Engineer: The target is a Rieske domain-containing protein from Alphaproteobacteria, possibly a single domain of it: MNTDAASYIPLLPLADMPDGSVLAVEAAGRSIMLCHFEGRIHALDNMCSHAQEPLACGRMRLGWIACPAHGARFDLETGEALTGPASDPIATYAVRVVDGMIEVAI

The starting binder is a nanobody: EVQLVESGGGLVQPGGSLTLSCAASGFTVKDYDMAWYRQAPGKKRELVAGIDTDDTTFYMDSVKGRFTISRDNAKNSVYLQMNSLRAEDTAVYYCATMIELEGEEVMVWGQGTLVTVSS

The predicted pose of the binder on its target:
């Protein structure tokens, strides 16, 4: 048994998230946005740091997601606010795919 | 055929400047969001800067105030002006876009241009 294991939570099959898709899921009492972009799954808080709006209905482009309220853009890899009006990053979460299941560490 | 070709990379000293160019063919740059990515040795490719179809620009935190992305629709090209260069900016720089082909959005990448910042 390896030392210290992250607490990964199984969420849904990878097959249910085609490349280019964005989905909100509830995990451990949080709303998590999953993004499938360029063969990778990203997990971020599903809440714009400026507008308190869910991000999963936003537009995903070229490695960012745009908040539907005021167009603040966040980097999928880091959660950084790329444009105003947001200035604070959003949290990101480690993701793995095990036996075809997407799992996140919260 | 849709193609992106980067140029302008080279060796530059810290504090120096370079302008990268990205010539597009097979589509009109004014109609698409465009981005610059970079990949340093041993690291993941990361988004550096983007410009949307309304000419709103955005940048990763580490380059804000130093890099400027711009578009020249007459030359069907996108540029990255890089000022106050640092050693950590050393990377292969890629131009990218998403276009719709046969009902699917796909990423199109250039071949990359190497920027080396070294004293």
């Amino acid at each position: 048994m390896n030392t210290d294991a992250a607490s990964y939570i199984p969420l849904l099959p990878l097959a249910d998230m085609p490349d280019g898709s964005v989905l909100a899921v509830e995990a451990a009492g949080r709303s998590i946005m999953l993004c499938h972009f360029e063969g990778r799954i990203h997990a971020l808080d599903n809440m714009c740091s400026h507008a308190q709006e869910p991000l999963a209905c936003g537009r995903m482009r070229l490695g960012w997601i745009a908040c539907p309220a005021h167009g603040a853009r966040f980097d999928l890899e880091t959660g950084e606010a790329l444009t105003g009006p947001a200035s604070d990053p959003i949290a990101t979460y480690a993701v793995r795919v095990v036996d075809g299941m997407i799992e996140v560490a919260i | 055929e849709v193609q992106l070709v980067e140029s302008g990379g080279g060796l530059v000293q810290p504090g120096g400047s370079l302008t990268l160019s990205c010539a597009a063919s097979g589509f009109t740059v004014k109609d698409y969001d465009m981005a610059w990515y970079r990949q340093a040795p041993g690291k993941k490719r990361e988004l550096v800067a983007g410009i949307d179809t309304d000419d709103t620009t955005f940048y990763m935190d580490s380059v804000k105030g130093r890099f400027t992305i711009s578009r020249d629709n007459a030359k069907n090209s996108v540029y990255l002006q890089m000022n106050s260069l640092r050693a950590e900016d050393t990377a292969v720089y890629y131009c990218a876009t998403m276009i719709e082909l046969e009902g699917e959005e796909v990423m199109v990448w250039g071949q990359g241009t190497l920027v080396t910042v070294s004293s």

Where do they meet?

Analyst: The site centres on the target's hydrophobic L62 and W64, flanked by R61, R73 and a loop stretch from E80 to T83. The binder's A35, L47 and F58 cover the hydrophobic pair, while its D33 and D52 form salt bridges with the arginines. Numbering is sequential along each chain and follows no antibody scheme. These structures and binding effects are plausible, but all are computed and none is measured.

Engineer: What does T57H do in the binder's CDR2?

Analyst: Computed binding stays about level, so the parent sequence, the best design so far, is kept. Threonine and histidine both merely graze target T83. Binder M60 gains a contact with target D75, to no evident benefit.

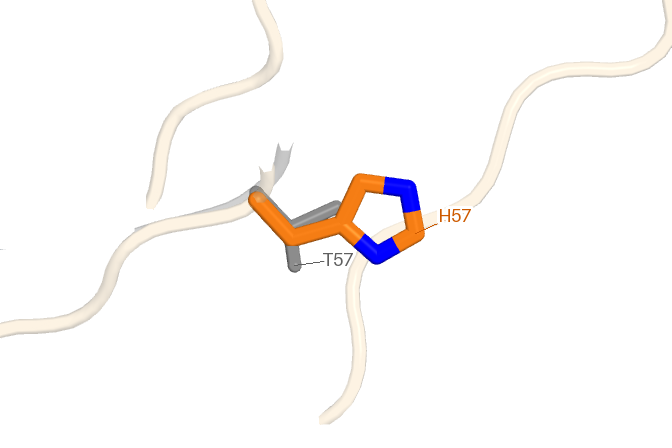
T57H is shown with the old side chain gray and the new one orange; target residues, blue in close-ups, are too distant to appear here. Throughout, dashed lines are the polar contacts of just the one model drawn; a bond that most other predictions lack is treated as absent in the text.

Engineer: And D52S, in the same loop?

Analyst: There is little change in computed binding, and the parent sequence stands. The salt bridge to target R73 becomes a hydrogen bond, which seems to serve about as well from a short side chain.

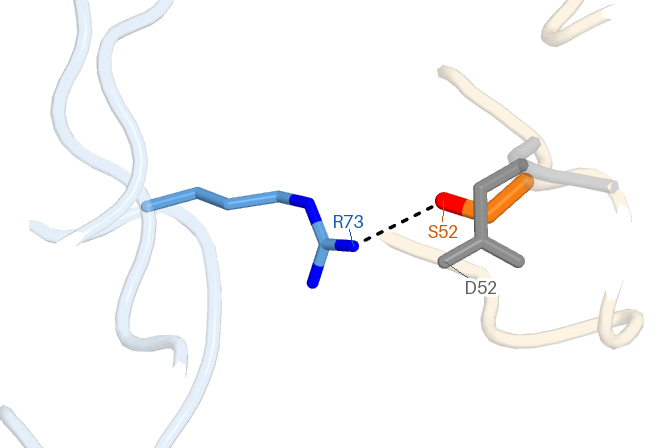
D52S is shown beside target R73.

Engineer: What about F58G?

Analyst: Computed binding goes up, and this mutant becomes the parent sequence. The CDR2 phenylalanine lies against target W64, R73, L82 and T83, whereas glycine only brushes the last two. In exchange, binder A35 reaches target W64, binder L47 meets target L82, and binder Y59 forms a backbone-to-backbone hydrogen bond with L82. Removing the ring probably lets the surfaces settle closer.

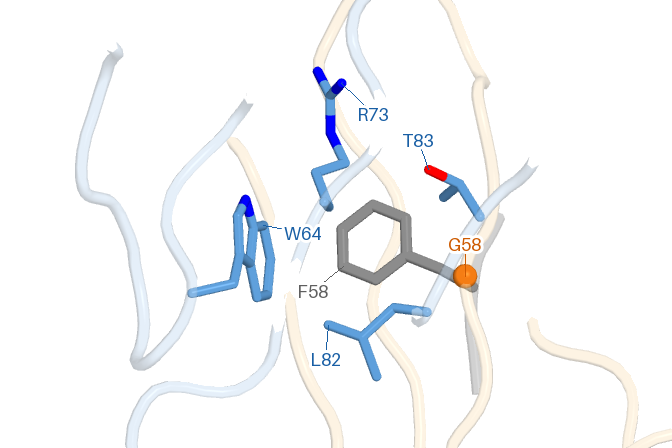
F58G is shown with target W64, R73, L82 and T83.

Engineer: How does A35M fare in CDR1?

Analyst: It sends computed binding far down and is dropped. Alanine nestles against target L62 and W64. The mutant cannot be placed reliably on the target, so its contacts are unknown, but methionine is plausibly too long for that space.

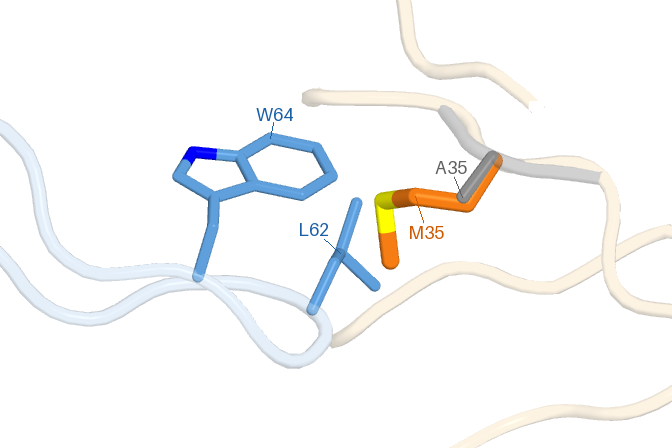
A35M is laid onto the parent's pose, with target L62 and W64.

Engineer: What happens with D52E?

Analyst: Computed binding goes up, so E52 joins G58 in the parent sequence. Aspartate pairs only with target R73. Glutamate, one methylene longer, forms salt bridges with both R61 and R73, lies against R61 and W64, and hydrogen-bonds to W64. That reach appears to outweigh the losses in CDR3, where M98 leaves target R61 and L62, and E105 gives up its bridge to R61. Binder D33 also gains contact with L62.

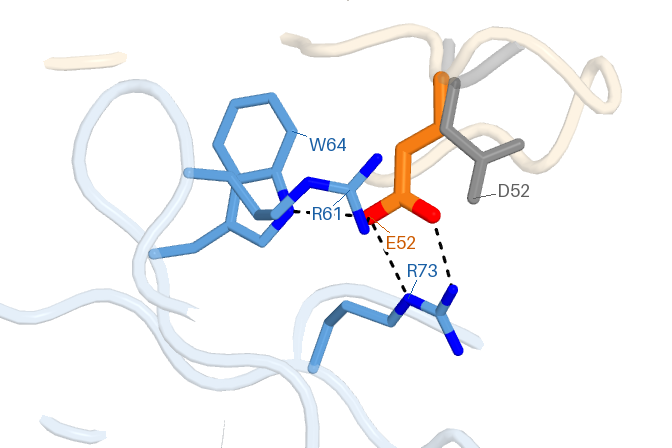
D52E is shown with target R61, W64 and R73.

Engineer: And G50I, also in CDR2?

Analyst: Computed binding goes down, and glycine stays. It scarcely meets target W64, while isoleucine presses against W64, R73 and L82. Despite further gains elsewhere, binder D33, A35 and E52 lose their packing against target L62, W64 and R61, respectively. The added bulk may prop the central interface apart.

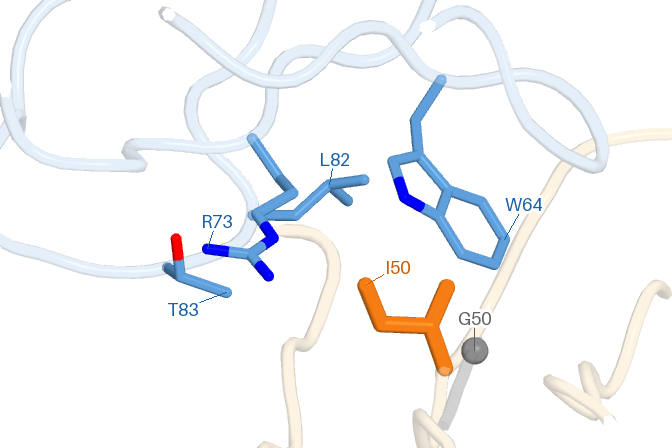
G50I is shown with target W64, R73, L82 and T83.

Engineer: What does G58W give?

Analyst: Computed binding goes down sharply, so the parent sequence keeps G58. Tryptophan covers target W64, L82 and T83, where glycine makes little contact, but the same packing by binder D33, A35 and E52 is lost. Both aromatics do worse than glycine here, suggesting that a ring obstructs the closer fit.

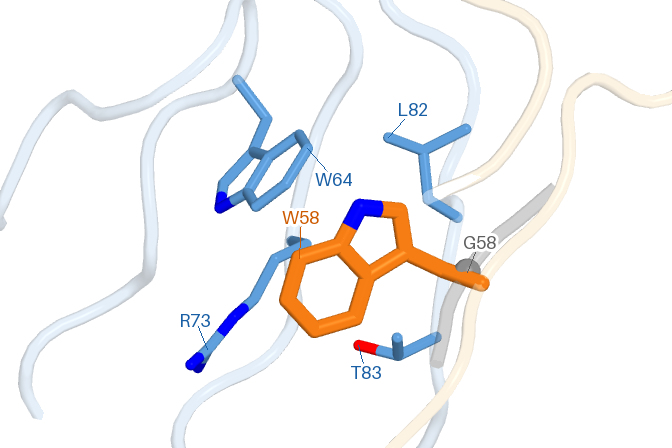
G58W is shown among target W64, R73, L82 and T83.

Engineer: How about A35F?

Analyst: This mutant's computed binding goes far down, and it is discarded. Alanine's fit against target L62 and W64 gives way to a complex too uncertain to interpret. Methionine and phenylalanine are both hydrophobic, so size is the likely problem.

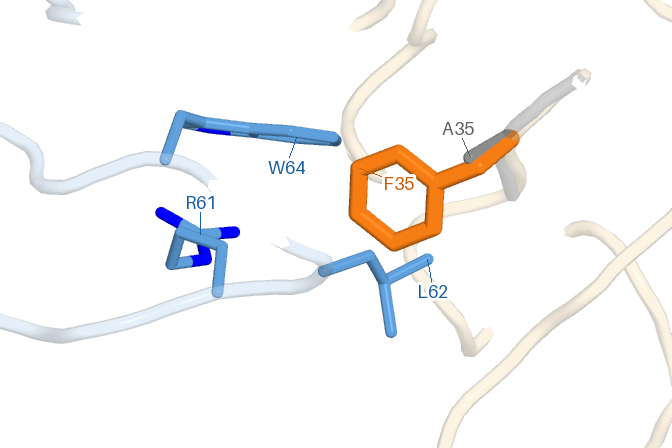
A35F is overlaid on the parent's pose, with target R61, L62 and W64.

Engineer: And D33W, nearby in CDR1?

Analyst: Computed binding goes down steeply, and D33 is retained. Aspartate forms a salt bridge with target R61 and rests against L62. Tryptophan removes the charge and adds bulk. Either could matter, and no dependable arrangement emerges to separate them.

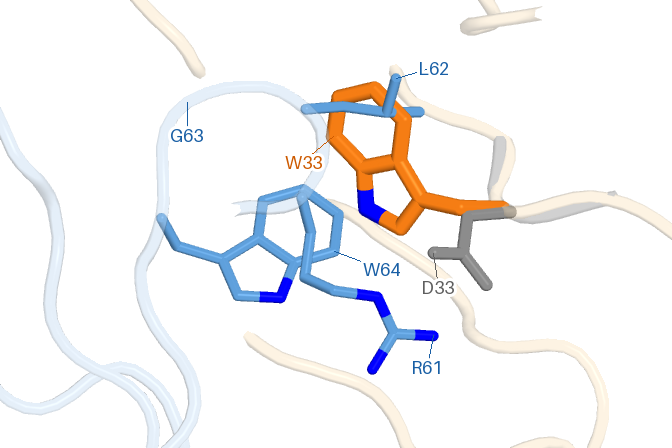
D33W is placed on the parent's pose, with target R61, L62, G63 and W64.

Engineer: What is the effect of E52Q?

Analyst: It takes computed binding a long way down, so glutamate remains. Glutamine has similar length but no charge. It touches and hydrogen-bonds to target R73, yet loses both salt bridges and the hold on W64. Binder D33 and A35 also lose packing, which new contacts from M98 do not offset. Length alone appears insufficient.

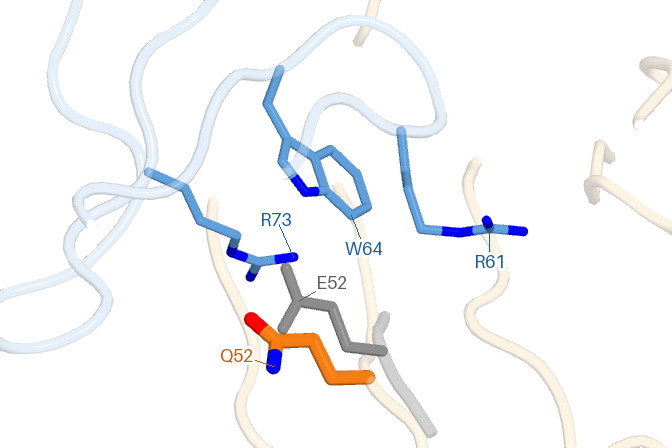
E52Q is shown with target R61, W64 and R73.

Engineer: In CDR3, what does T97I do?

Analyst: Computed binding goes down, and the substitution is left out. Either side chain only skims target L62. That leucine gains contact with binder M98 and loses it with D33, but this exchange does not clearly explain the decline.

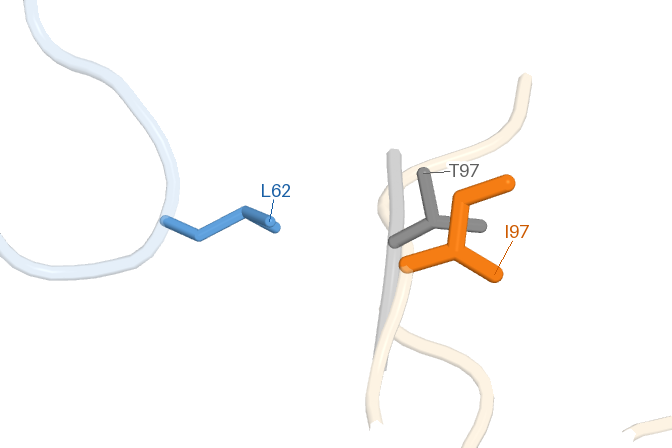
T97I is shown beside target L62.

Engineer: And T28S?

Analyst: Computed binding holds roughly steady, leaving the parent sequence as it is. Neither small hydroxyl side chain makes lasting contact with the target from this CDR1 position.

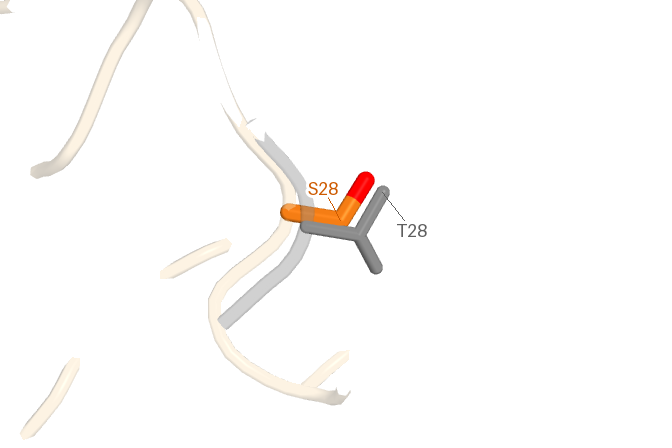
T28S is shown with no target residue near enough to draw.

Engineer: What about E102D?

Analyst: It leaves computed binding about the same and is not adopted. This CDR3 acid has no consistent partner on the target at either length.

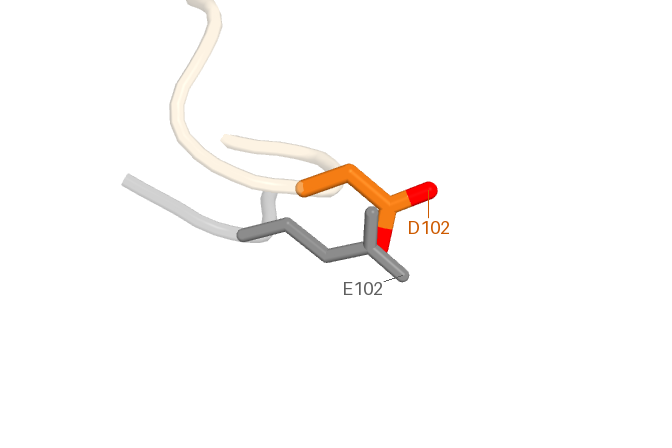
E102D is shown with no target residue in range.

Engineer: How does M34F fare?

Analyst: Computed binding goes up, and F34 enters the parent sequence. Both methionine and phenylalanine make only glancing contact with target L62 and W64, so the contacts do not explain the gain. The ring might steady CDR1 between D33 and A35, but that is conjecture.

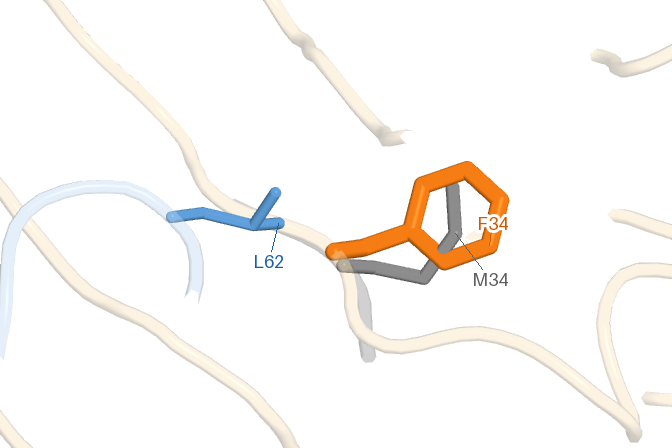
M34F is shown with target L62.

Engineer: What happens with I99V?

Analyst: Computed binding is essentially unchanged, so I99 stays. Trimming a carbon from this CDR3 side chain leaves it, as before, without a stable target contact.

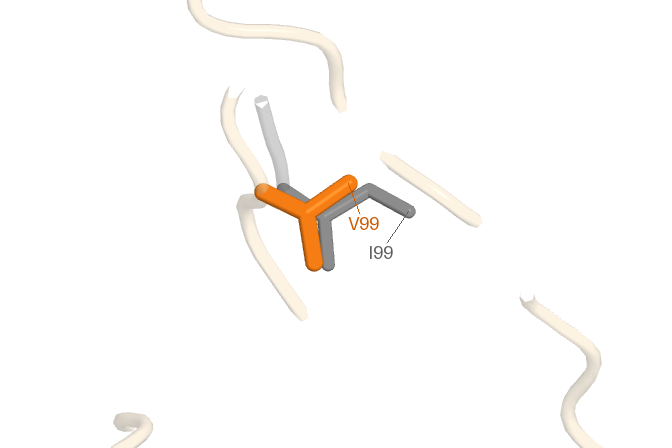
I99V is shown without target residues, none being close enough.

Engineer: And L101I?

Analyst: Again computed binding hardly moves, and the parent sequence is kept. The two isomers branch differently, but neither engages the target persistently from this part of CDR3.

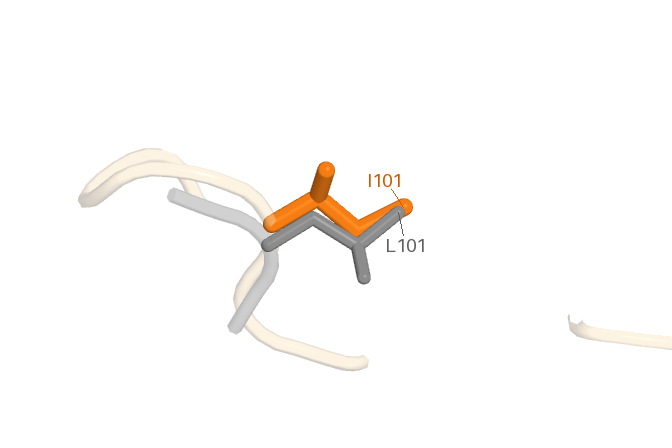
L101I is shown with no target residue close enough to include.

Engineer: What does E52D do in this background?

Analyst: Computed binding goes down, so E52 is kept. Aspartate preserves the salt bridge to target R73 but loses R61 and W64. Binder M98 and E105 return to R61, and binder D33 gains a bridge to target R59 while leaving L62, without making up the difference. Taken with the glutamine mutant, this suggests that the position needs both charge and reach.

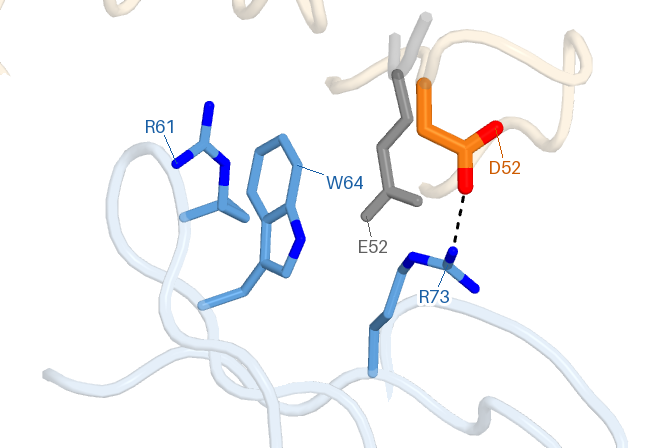
E52D is shown with target R61, W64 and R73.

Engineer: Which design comes out best overall?

Analyst: The one carrying M34F, D52E and F58G. Its computed binding is far above that of the start, and its predicted interface is moderately confident. Its sequence is: EVQLVESGGGLVQPGGSLTLSCAASGFTVKDYDFAWYRQAPGKKRELVAGIETDDTTGYMDSVKGRFTISRDNAKNSVYLQMNSLRAEDTAVYYCATMIELEGEEVMVWGQGTLVTVSS

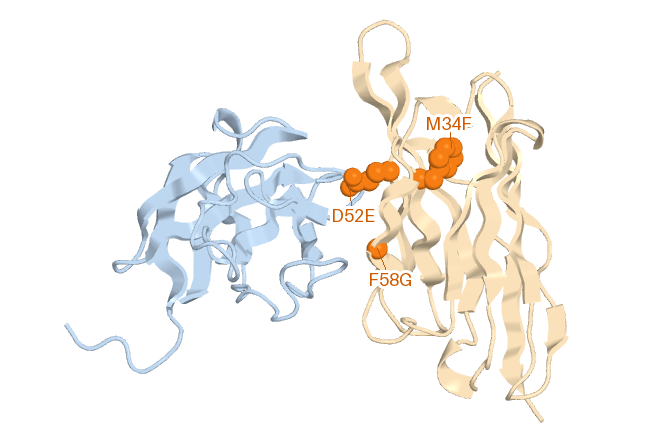
The final complex has the target in pale blue and the binder in pale orange, with the M34F, D52E and F58G substitutions as orange spheres.

Engineer: What does this target want from a binder?

Analyst: The predictions favor a close fit over its L62 and W64, with acids meeting the neighboring arginines. On the binder, that means glutamate at 52 to span target R61, W64 and R73, and aspartate at 33 facing R61. They also favor small residues where the surfaces approach, namely alanine at 35 and glycine at 50 and 58, along with phenylalanine at 34 for less clear reasons.

Around that centre, binder L47 supplies hydrophobic contact with target W64 and L82, and binder M107 with target F37 and L62. Binder Y37, Y59 and K64 hydrogen-bond to the target's backbone at L62, L82 and A81, respectively, though no substitution tests these supporting positions.

Conservative changes away from the interface make little computed difference. The predictions argue against shortening or neutralizing E52, putting tryptophan at 33 or isoleucine at 97, and adding bulk at 35, 50 or 58, even where the larger side chain itself touches more of the target.